Q: The target is a cyclophilin-like domain-containing protein from Bacteroidota, and the binder is a 90-residue minibinder.
Target sequence: MKEALPFLFMLLTTMSLPMYNSHHENILQIDTIKTMKIKITAAGKIHTATMMDNVTTEAFMKMLPLSMKMFELNHNEKYCKLPQQLPGKAVRPGTIHAGDLMIWDGDYKSLVLFYKTFSSQYSYVKLGTVDNPDALAGALGSGDVEVKFEKLN
Starting binder, the first incumbent: NPTEEAYEKLSDEELDNLAKALHYRAFELNMILSNLKEELEEEEEAGSEESKEIIAELKEMIAVTKEMIAVVAELEQIVMRVYAKRAAAQ

Modelled complex:
């Protein structure tokens, strides 16, 4: 009776260990998501952006480097048409933030770089965000601008 | 605003389709405006006698395109107000 009780307790303890380790590993995996960055050059001024880890961003990164003429829209964004559509599923962000880099869901091909914060009901796939967006509006200027996108590293 | 009242009667799907059509049109018009401004700059640099009439035509096309951009932007703002009203009514 006494010997069976410690043995049963040890067995129950060891049966729990594999599940605990698996759950712990999954938590650690989530915490070790790699940070991807790109360089954005506009009018000779350099910015960096931190990129999302999703299938849309992966497809965008494979197109780099890209040099595109970006067009002004609404005094809050620059846009261009990519060479091809990107995969993914758009969401309605509600609020767009200065520095957001996104793909518009109307065609999954319009790349948009936002330089102001505002409310919107349009839907996008987020690719990333410019790291220090405060000077972005001045750097991009009021009209069309040539923008180069490159992998960083 | 009679346009806003008309848009308020649209289904959610109809409003979403309208919003996308307007936003696509805004993209198109801004690309057209950019191309017209480039053509104007080229003709102004050329400075020929033939360029004078072309310059006047390009300036008029630019003005009309800017008016169309303003109208589309106003319609987009009406759509955004309708979205906001629907969100508040939930």
């Amino acid at each position: 009776m006494k010997e069976a009780l410690p043995f049963l307790f040890m067995l129950l303890t060891t049966m729990s260990l594999p599940m605990y380790n698996s759950h712990h590993e999954n938590i650690l995996q989530i915490d070790t998501i790699k940070t991807m960055k790109i360089k954005i050059t506009a009018a000779g001024k350099i910015h960096t952006a931190t990129m999302m880890d999703n299938v849309t961003t992966e497809a965008f990164m494979k197109m780099l480097p890209l040099s595109m003429k970006m067009f002004e829209l609404n005094h809050n964004e620059k846009y261009c048409k990519l060479p091809q559509q990107l995969p993914g599923k758009a969401v309605r962000p509600g609020t767009i933030h200065a520095g957001d880099l996104m793909i518009w869901d109307g065609d999954y091909k319009s790349l948009v770089l936002f330089y102001k914060t505002f409310s919107s009901q349009y839907s996008y796939v987020k690719l990333g965000t410019v790291d220090n967006p405060d000077a972005l509006a001045g750097a991009l200027g009021s009209g069309d601008v040539e923008v180069k996108f490159e992998k960083l590293n | 605003n009679p346009t806003e009242e008309a848009y308020e009667k649209l289904s959610d799907e109809e409003l979403d389709n309208l919003a996308k059509a307007l936003h696509y049109r805004a993209f198109e018009l801004n690309m057209i405006l950019s191309n017209l401004k480039e053509e104007l700059e080229e003709e102004e640099e050329a400075g020929s006698e033939e360029s004078k009439e072309i310059i006047a035509e390009l300036k008029e096309m630019i003005a009309v395109t800017k008016e169309m951009i303003a109208v589309v932007a106003e319609l987009e703002q009406i759509v955004m107000r309708v979205y906001a009203k629907r969100a508040a009514a939930q």
Every structure and every verdict here is a structure prediction model's opinion of the interface; none of it is a laboratory measurement.

Q: Round one is His23Pro/Met31Phe, both in the binder's helix 2. His23 rests against the target's Trp104 and Tyr122, and Met31 against its Phe71 and Tyr79. Would the pair be predicted to help or hurt the interaction with the target?

A: Hurt, by a large predicted margin, so the incumbent stays. The model can't settle on a reliable placement for the variant, so there are no new contacts to read. Proline tends to disrupt the middle of a helix, which may be the problem, but the two substitutions aren't separated.

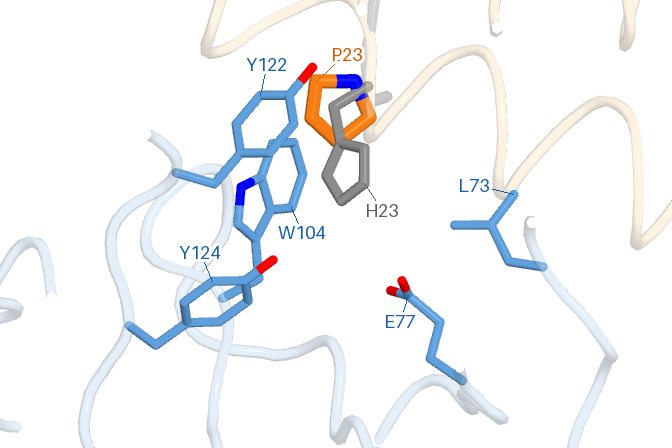
His23Pro, old side chain in gray and new in orange, laid onto the earlier design's pose beside target residues Trp104 and Tyr122 in blue. In every panel, a dashed line is a polar contact in that particular model; the discussion ignores those that don't recur across predictions.

Q: Next, Asp16Glu/Lys20Ser, also in helix 2. Asp16 forms a salt bridge with the target's Arg92. Lys20 forms one with Asp105 in a target loop and lies against Trp104. What's the predicted effect on binding to the target?

A: Negative, and strongly so; the incumbent stays. Glu16 keeps the charge but only grazes Arg92, while Ser20 has little contact with Trp104 and no bond to Asp105. The likely cause is the loss of both charge pairs, though the shares can't be divided.

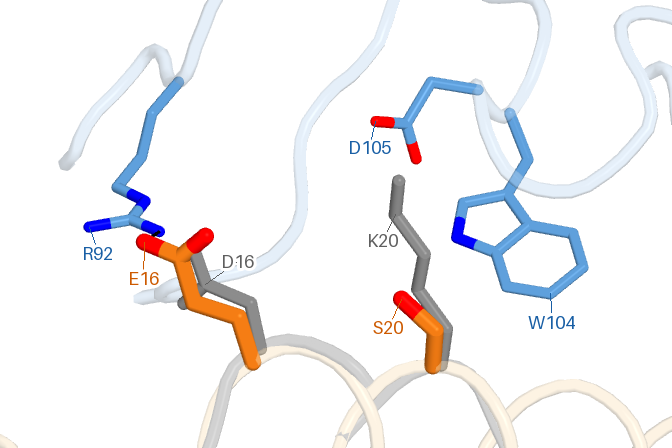
Asp16Glu and Lys20Ser beside target residues Arg92, Trp104 and Asp105.

Q: I need a binder predicted to be at least as good as the incumbent. Ala19Asn/Glu28Tyr changes two more helix 2 positions: Ala19's backbone hydrogen-bonds to the target's Tyr122, and Glu28 has no steady contact with the target. Does this variant clear that bar?

A: No, it is predicted to fall far short, and the incumbent stays. The variant has no trustworthy pose, so its contacts can't explain the result. Asparagine is bulkier than alanine and may crowd the spot near Tyr122, but Glu28Tyr could be at fault instead.

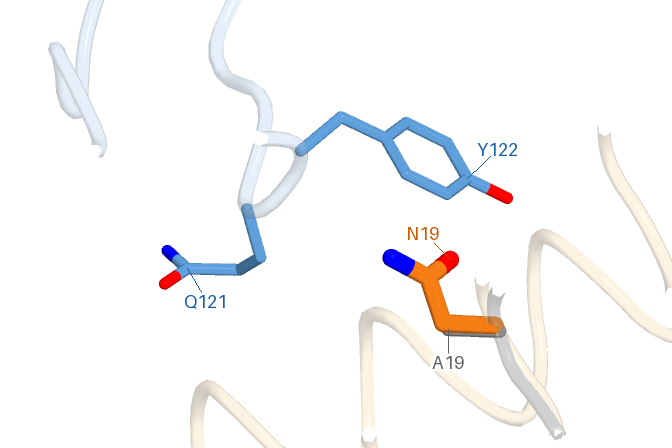
Ala19Asn laid onto the earlier design's pose, beside target residues Gln121 and Tyr122.

Q: Now His23Val/Tyr24Ile. These neighbors in helix 2 both lie against the target's Trp104, and His23 also reaches Tyr122. Tell me plainly whether the pair is predicted to help or harm the binder's binding.

A: It harms it, and the predicted drop is large, so the incumbent stays. Again the model finds no dependable pose. Both replacements are smaller than the aromatic side chains they replace, so Trp104 is probably less well covered. Which loss matters more is unknown.

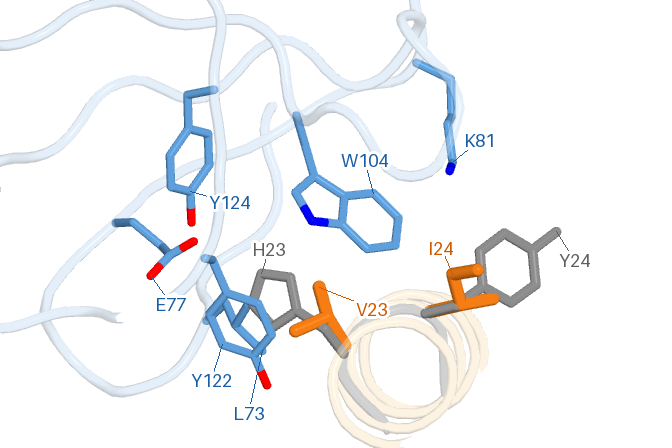
His23Val and Tyr24Ile laid onto the earlier design's pose, beside target residues Trp104 and Tyr122.

Q: Ala19Ser/Ala26Lys returns to position 19, where the backbone bonds to the target's Tyr122. Ala26, further along helix 2, only brushes the target's Leu73 and Tyr79. Is the pair predicted to improve binding, or is it a liability?

A: Neither; it's predicted to be neutral, and the incumbent stays. Lys26 now lies along Leu73 and hydrogen-bonds to Asn74 on the target. The binder's Asn30 also gains hydrogen bonds to Tyr79 and to the backbone of Glu72. Ser19, however, has little hold on Tyr122. The gains and the loss may roughly cancel.

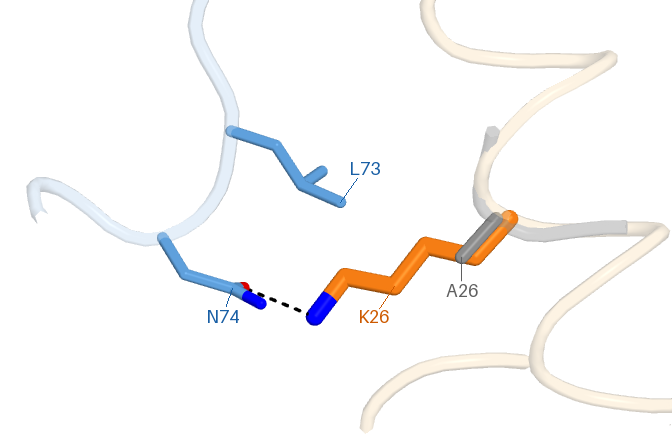
Ala26Lys, with the old binder laid onto the new pose, beside target residues Leu73 and Asn74.

Q: Ser34Ala/Tyr83Phe touches two helices. In helix 2, Ser34 hydrogen-bonds to the target's Lys69 and Asp144 and sits against Phe71. In helix 3, Tyr83 lies against the target's Gln121. Would this be predicted to be an affinity-maturing change?

A: No, it is predicted to erode affinity, and the incumbent stays. Ala34 still meets Phe71 but has no hydroxyl, so both hydrogen bonds go. Phe83 keeps its place against Gln121. The missing bonds at 34 are the likelier reason, though the pair was judged together.

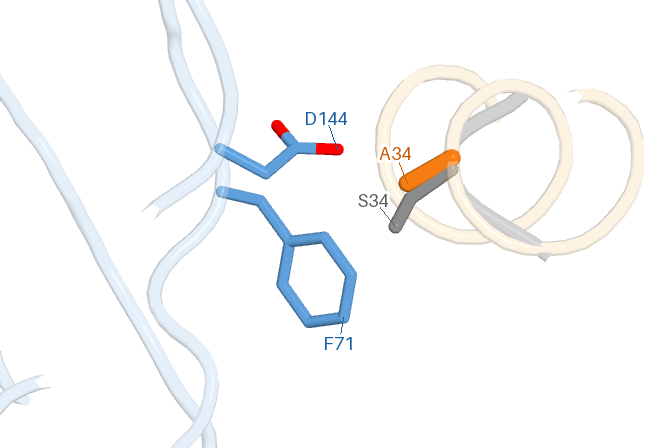
Ser34Ala, with the old binder laid onto the new pose, beside target residues Phe71 and Asp144.

Q: Phe27Tyr/Asn30His sits mid-helix 2. Phe27 nestles among the target's Leu73, Tyr79, Trp104 and Ser110, with a backbone hydrogen bond to Tyr79, and Asn30 leans on Tyr79. Is the predicted effect on the interaction a help or a hurt?

A: A hurt, of plain size, and the incumbent stays. Tyr27 keeps every contact Phe27 had, while His30 leaves Tyr79 for Leu73. The contact changes are too small to explain the result fully. The lost contact between residue 30 and Tyr79 may contribute.

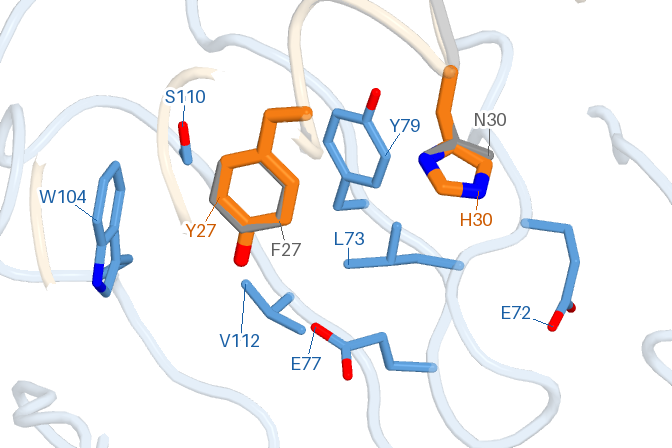
Phe27Tyr and Asn30His, with the old binder laid onto the new pose, beside target residues Leu73, Tyr79 and Trp104.

Q: Phe27Asp/Glu38Pro tests position 27 again, along with Glu38, which forms a salt bridge with the target's Lys69 near the end of helix 2. What's the predicted effect on binding?

A: Negative, by a wide margin; the incumbent stays. No reliable pose emerges. Aspartate puts a charge where a nonpolar ring sat among Leu73, Tyr79 and Trp104, which is a plausible cause. Proline at 38 also removes the partner of Lys69, so the blame stays shared.

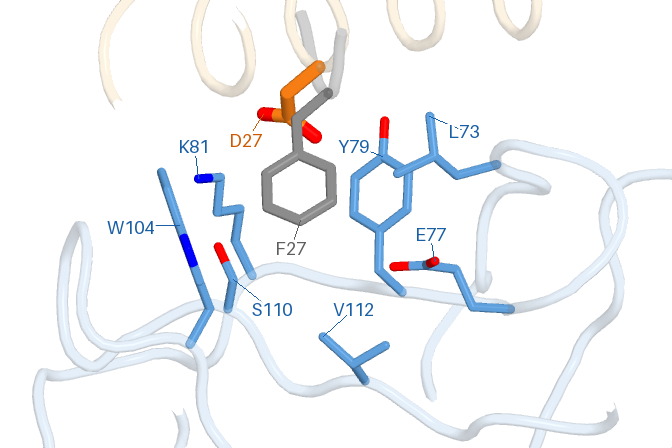
Phe27Asp laid onto the earlier design's pose, beside target residues Leu73, Tyr79, Trp104 and Ser110.

Q: Consider Tyr24His/Asn30Arg. Tyr24 lies against the target's Trp104, and Asn30 against its Tyr79. I need a predicted match for the incumbent or better. Does this variant clear the bar?

A: No, it is predicted to fall short, and the incumbent stays. His24 still meets Trp104. Arg30 merely skims Phe71, Glu72, Leu73 and Tyr79, and the binder's neighboring Met31 loses its contact with Tyr79. The long, charged arginine probably fits poorly here, but His24 isn't cleared.

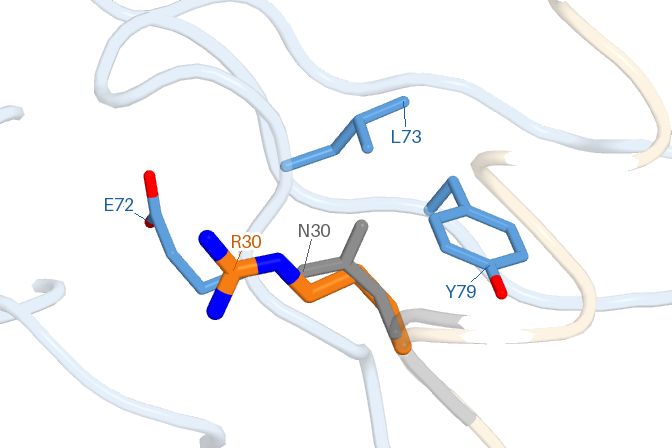
Asn30Arg beside target residues Glu72, Leu73 and Tyr79.

Q: Asn35Tyr/Glu39Asp moves toward the end of helix 2, to two residues with no steady contact with the target. Tell me plainly: is the pair predicted to help or harm binding?

A: It helps, by a plain predicted margin, and both substitutions carry forward into a new incumbent. Tyr35 now lies against the target's Phe71, while Asp39 still has no steady contact. The new aromatic contact is the likely source of the gain, though Glu39Asp isn't tested alone.

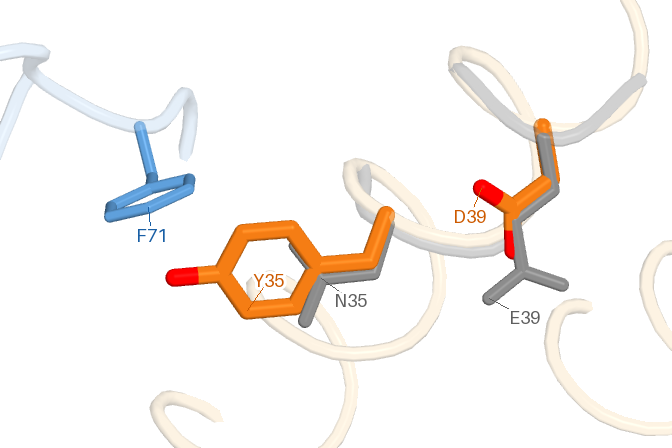
Asn35Tyr and Glu39Asp beside target residue Phe71.

Q: With Tyr35 and Asp39 in place, try Met31Phe/Glu38Gly. Met31 covers the target's Phe71 and Tyr79 and has a backbone hydrogen bond to Tyr79. Glu38 pairs with Lys69. Is this predicted to improve binding, or is it a liability?

A: It's a liability, and a large one by prediction, so the incumbent stays. Phe31 keeps Phe71 but loses Tyr79, Gly38 has nothing to offer Lys69, and the binder's Tyr35 comes away from Phe71. The lost salt bridge is one likely factor among several.

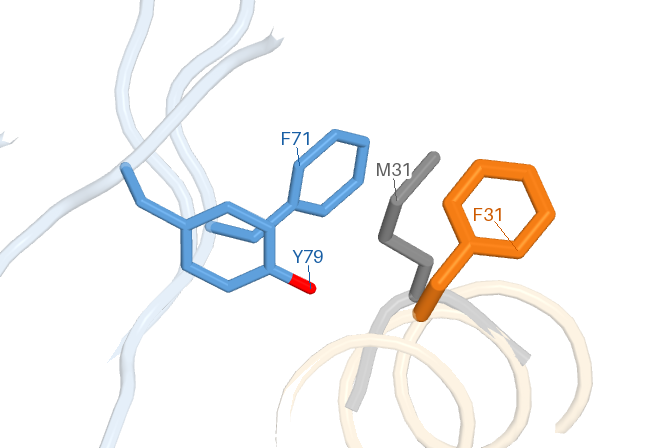
Met31Phe beside target residues Phe71 and Tyr79.

Q: Phe27Leu/Met80Leu puts leucine in both helices. Phe27 still touches Leu73, Tyr79, Trp104 and Ser110 and makes its backbone bond to Tyr79. Met80, in helix 3, lies against the target's Gln121 and Tyr122. Would this be predicted to be an affinity-maturing change?

A: Yes, it is predicted to mature affinity, plainly, and both leucines carry forward. Leu27 gives up Ser110 but keeps its other contacts, and Leu80 keeps only Gln121. The binder shifts on the target, and Asn30 now hydrogen-bonds to Tyr79 and to the backbone of Glu72, while Met31 loses its backbone bond. The new bonds at Asn30 may explain the gain, but neither leucine can be credited alone.

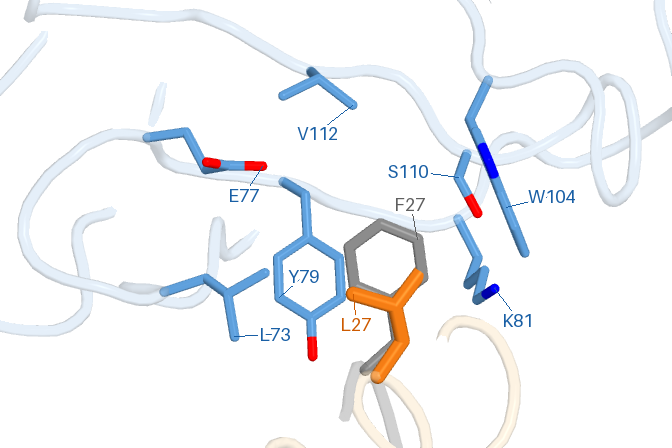
Phe27Leu beside target residues Leu73, Tyr79, Trp104 and Ser110.

Q: On that new incumbent, Lys20Leu/Tyr35Trp. Lys20 holds its salt bridge with the target's Asp105 and rests against Trp104 and Gly106, and Tyr35 lies against Phe71. Would the pair be predicted to help or hurt?

A: Hurt, badly, by prediction; the incumbent stays. The model offers no pose worth trusting. Leucine can't pair with Asp105's charge, which is the likely trouble, but the larger tryptophan at 35 can't be ruled out.

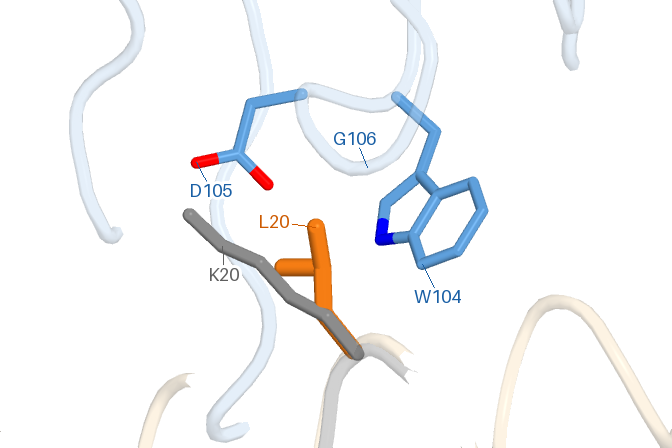
Lys20Leu laid onto the earlier design's pose, beside target residues Trp104, Asp105 and Gly106.

Q: Tyr24Arg/Leu80Arg brings in two positive charges. Tyr24 lies against the target's Trp104, and Leu80 against its Gln121. What's the predicted effect on binding?

A: Neutral, so the incumbent stays. Arg24 still covers Trp104 and adds a hydrogen bond to the backbone of Gly106. Arg80 hydrogen-bonds to Gln121 and to the backbone of Ser119. The pose shifts, and the binder's Tyr83 now meets the target's Arg92. The contacts don't show why these additions bring no predicted gain.

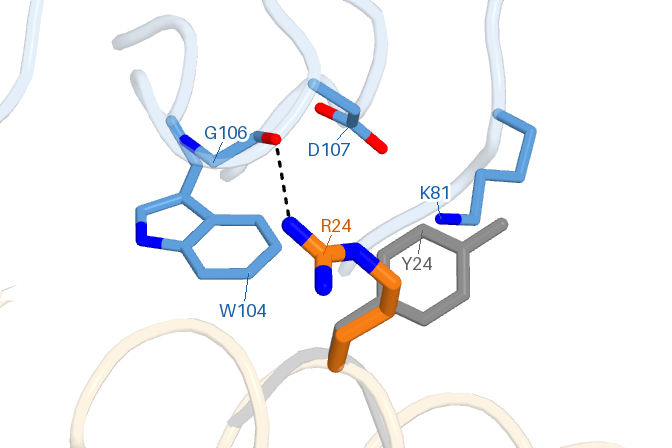
Tyr24Arg beside target residues Trp104, Gly106 and Asp107.

Q: Lys20Val/Glu76Leu removes a charge from each helix. Lys20 is bonded to Asp105 as before, and Glu76, in helix 3, hydrogen-bonds to the target's Tyr122. Is this variant predicted to be at least as good as the incumbent?

A: No, it is predicted to fall far short, and the incumbent stays. There is no dependable pose. Neither valine nor leucine can replace the polar bonds to Asp105 and Tyr122, which probably matters, though the two losses come together.

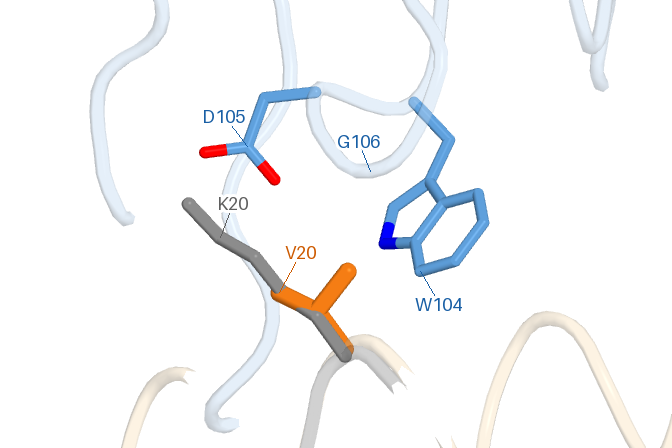
Lys20Val laid onto the earlier design's pose, beside target residues Trp104, Asp105 and Gly106.

Q: Ala26Leu/Tyr83Met is next. Ala26 currently has no steady contact with the target, and Tyr83 lies against its Gln121. Tell me plainly whether the pair is predicted to help or harm.

A: It helps, by a plain predicted margin, and both substitutions carry forward. Leu26 now lies against the target's Leu73, and Met83 keeps Gln121. Elsewhere, Ala19 regains its backbone bond to Tyr122 and Tyr24 reaches Asp107. The added nonpolar contact at Leu73 is a likely contributor, though not an isolated one.

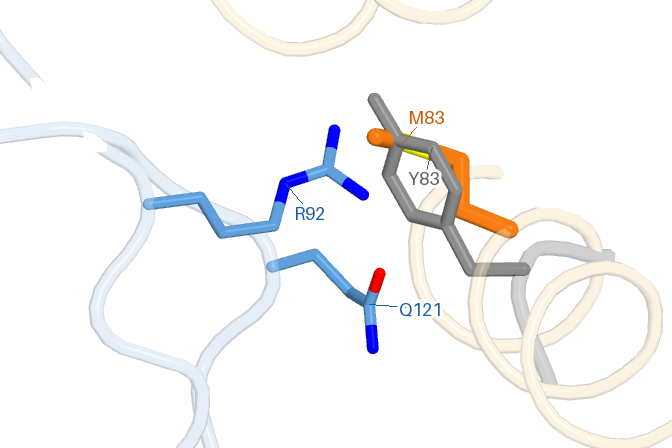
Tyr83Met, with the old binder laid onto the new pose, beside target residues Arg92 and Gln121.

Q: And Leu18Ser/Ala87Leu? Leu18, in helix 2, has no steady contact with the target, and Ala87, in helix 3, only brushes Gln121. Is this predicted to improve binding, or is it a liability?

A: Neither; it's predicted to be neutral, and the incumbent stays. Ser18 still makes no steady contact, and Leu87 touches Gln121 as lightly as alanine did. With the interface essentially unchanged at both positions, a flat result is unsurprising.

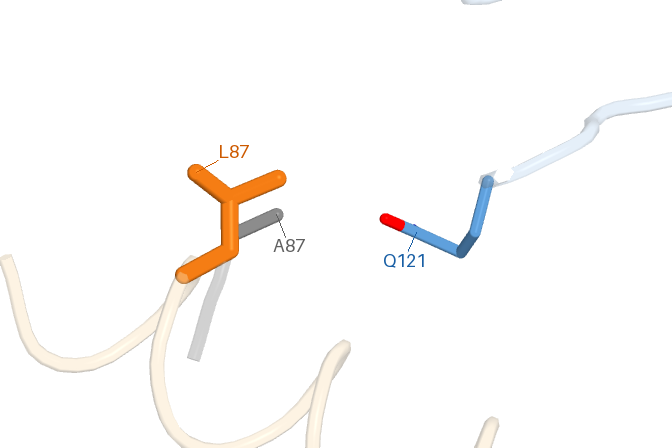
Ala87Leu beside target residue Gln121.

Q: Which design stands best overall, and how does it compare with the start?

A: The incumbent from the Ala26Leu/Tyr83Met round. It carries Ala26Leu, Phe27Leu, Asn35Tyr, Glu39Asp, Met80Leu and Tyr83Met, and it is predicted to be far better than the start, with a confidently modelled interface.
Best design: NPTEEAYEKLSDEELDNLAKALHYRLLELNMILSYLKEDLEEEEEAGSEESKEIIAELKEMIAVTKEMIAVVAELEQIVLRVMAKRAAAQ

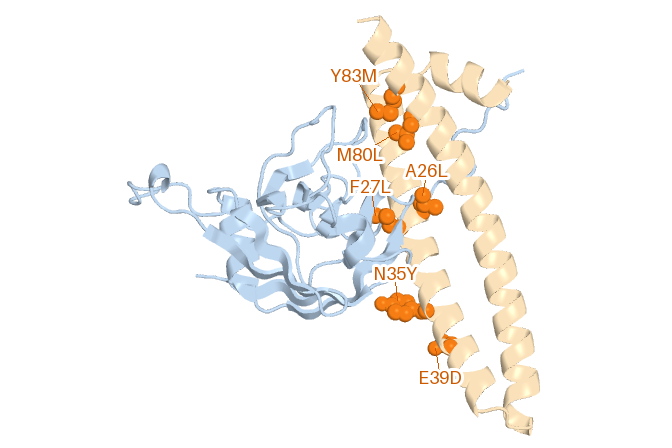
The whole final complex, target in pale blue and binder in pale orange, with the side chains that differ from the start as orange spheres.

Q: So what does this target want from a binder?

A: The predictions favor a helix 2 that does most of the work, with a nonpolar center and charges placed to match the target's.

At the center, position 27 favors a nonpolar side chain: leucine sits in a winning pair, while tyrosine and aspartate sit in losing ones. Leucine at 26 adds contact with Leu73, and lysine there is tolerated. Methionine at 31 looks worth keeping, since both pairs with phenylalanine fail. Tyrosine at 35 suits Phe71.

For charge, Lys20 answers Asp105, and all three replacements, serine, leucine and valine, appear in badly losing pairs. Asp16 answers Arg92, and even glutamate loses most of that contact. Glu38 answers Lys69.

Among polar and aromatic positions, Ser34 bonds to Lys69 and Asp144, Asn30 to Tyr79 and Glu72, and Glu76 to Tyr122. His23 covers Trp104 and Tyr122. Position 24 needs reach over Trp104, which tyrosine or arginine can supply. Position 19 favors something small.

Helix 3 is more forgiving at 80 and 83, where several side chains keep touching Gln121.

What to avoid is proline within helix 2, a charge at 27, and the loss of Lys20's charge. Most of these lessons come from paired substitutions, so they are leads for single-residue tests, and whether any of these designs really binds remains unknown.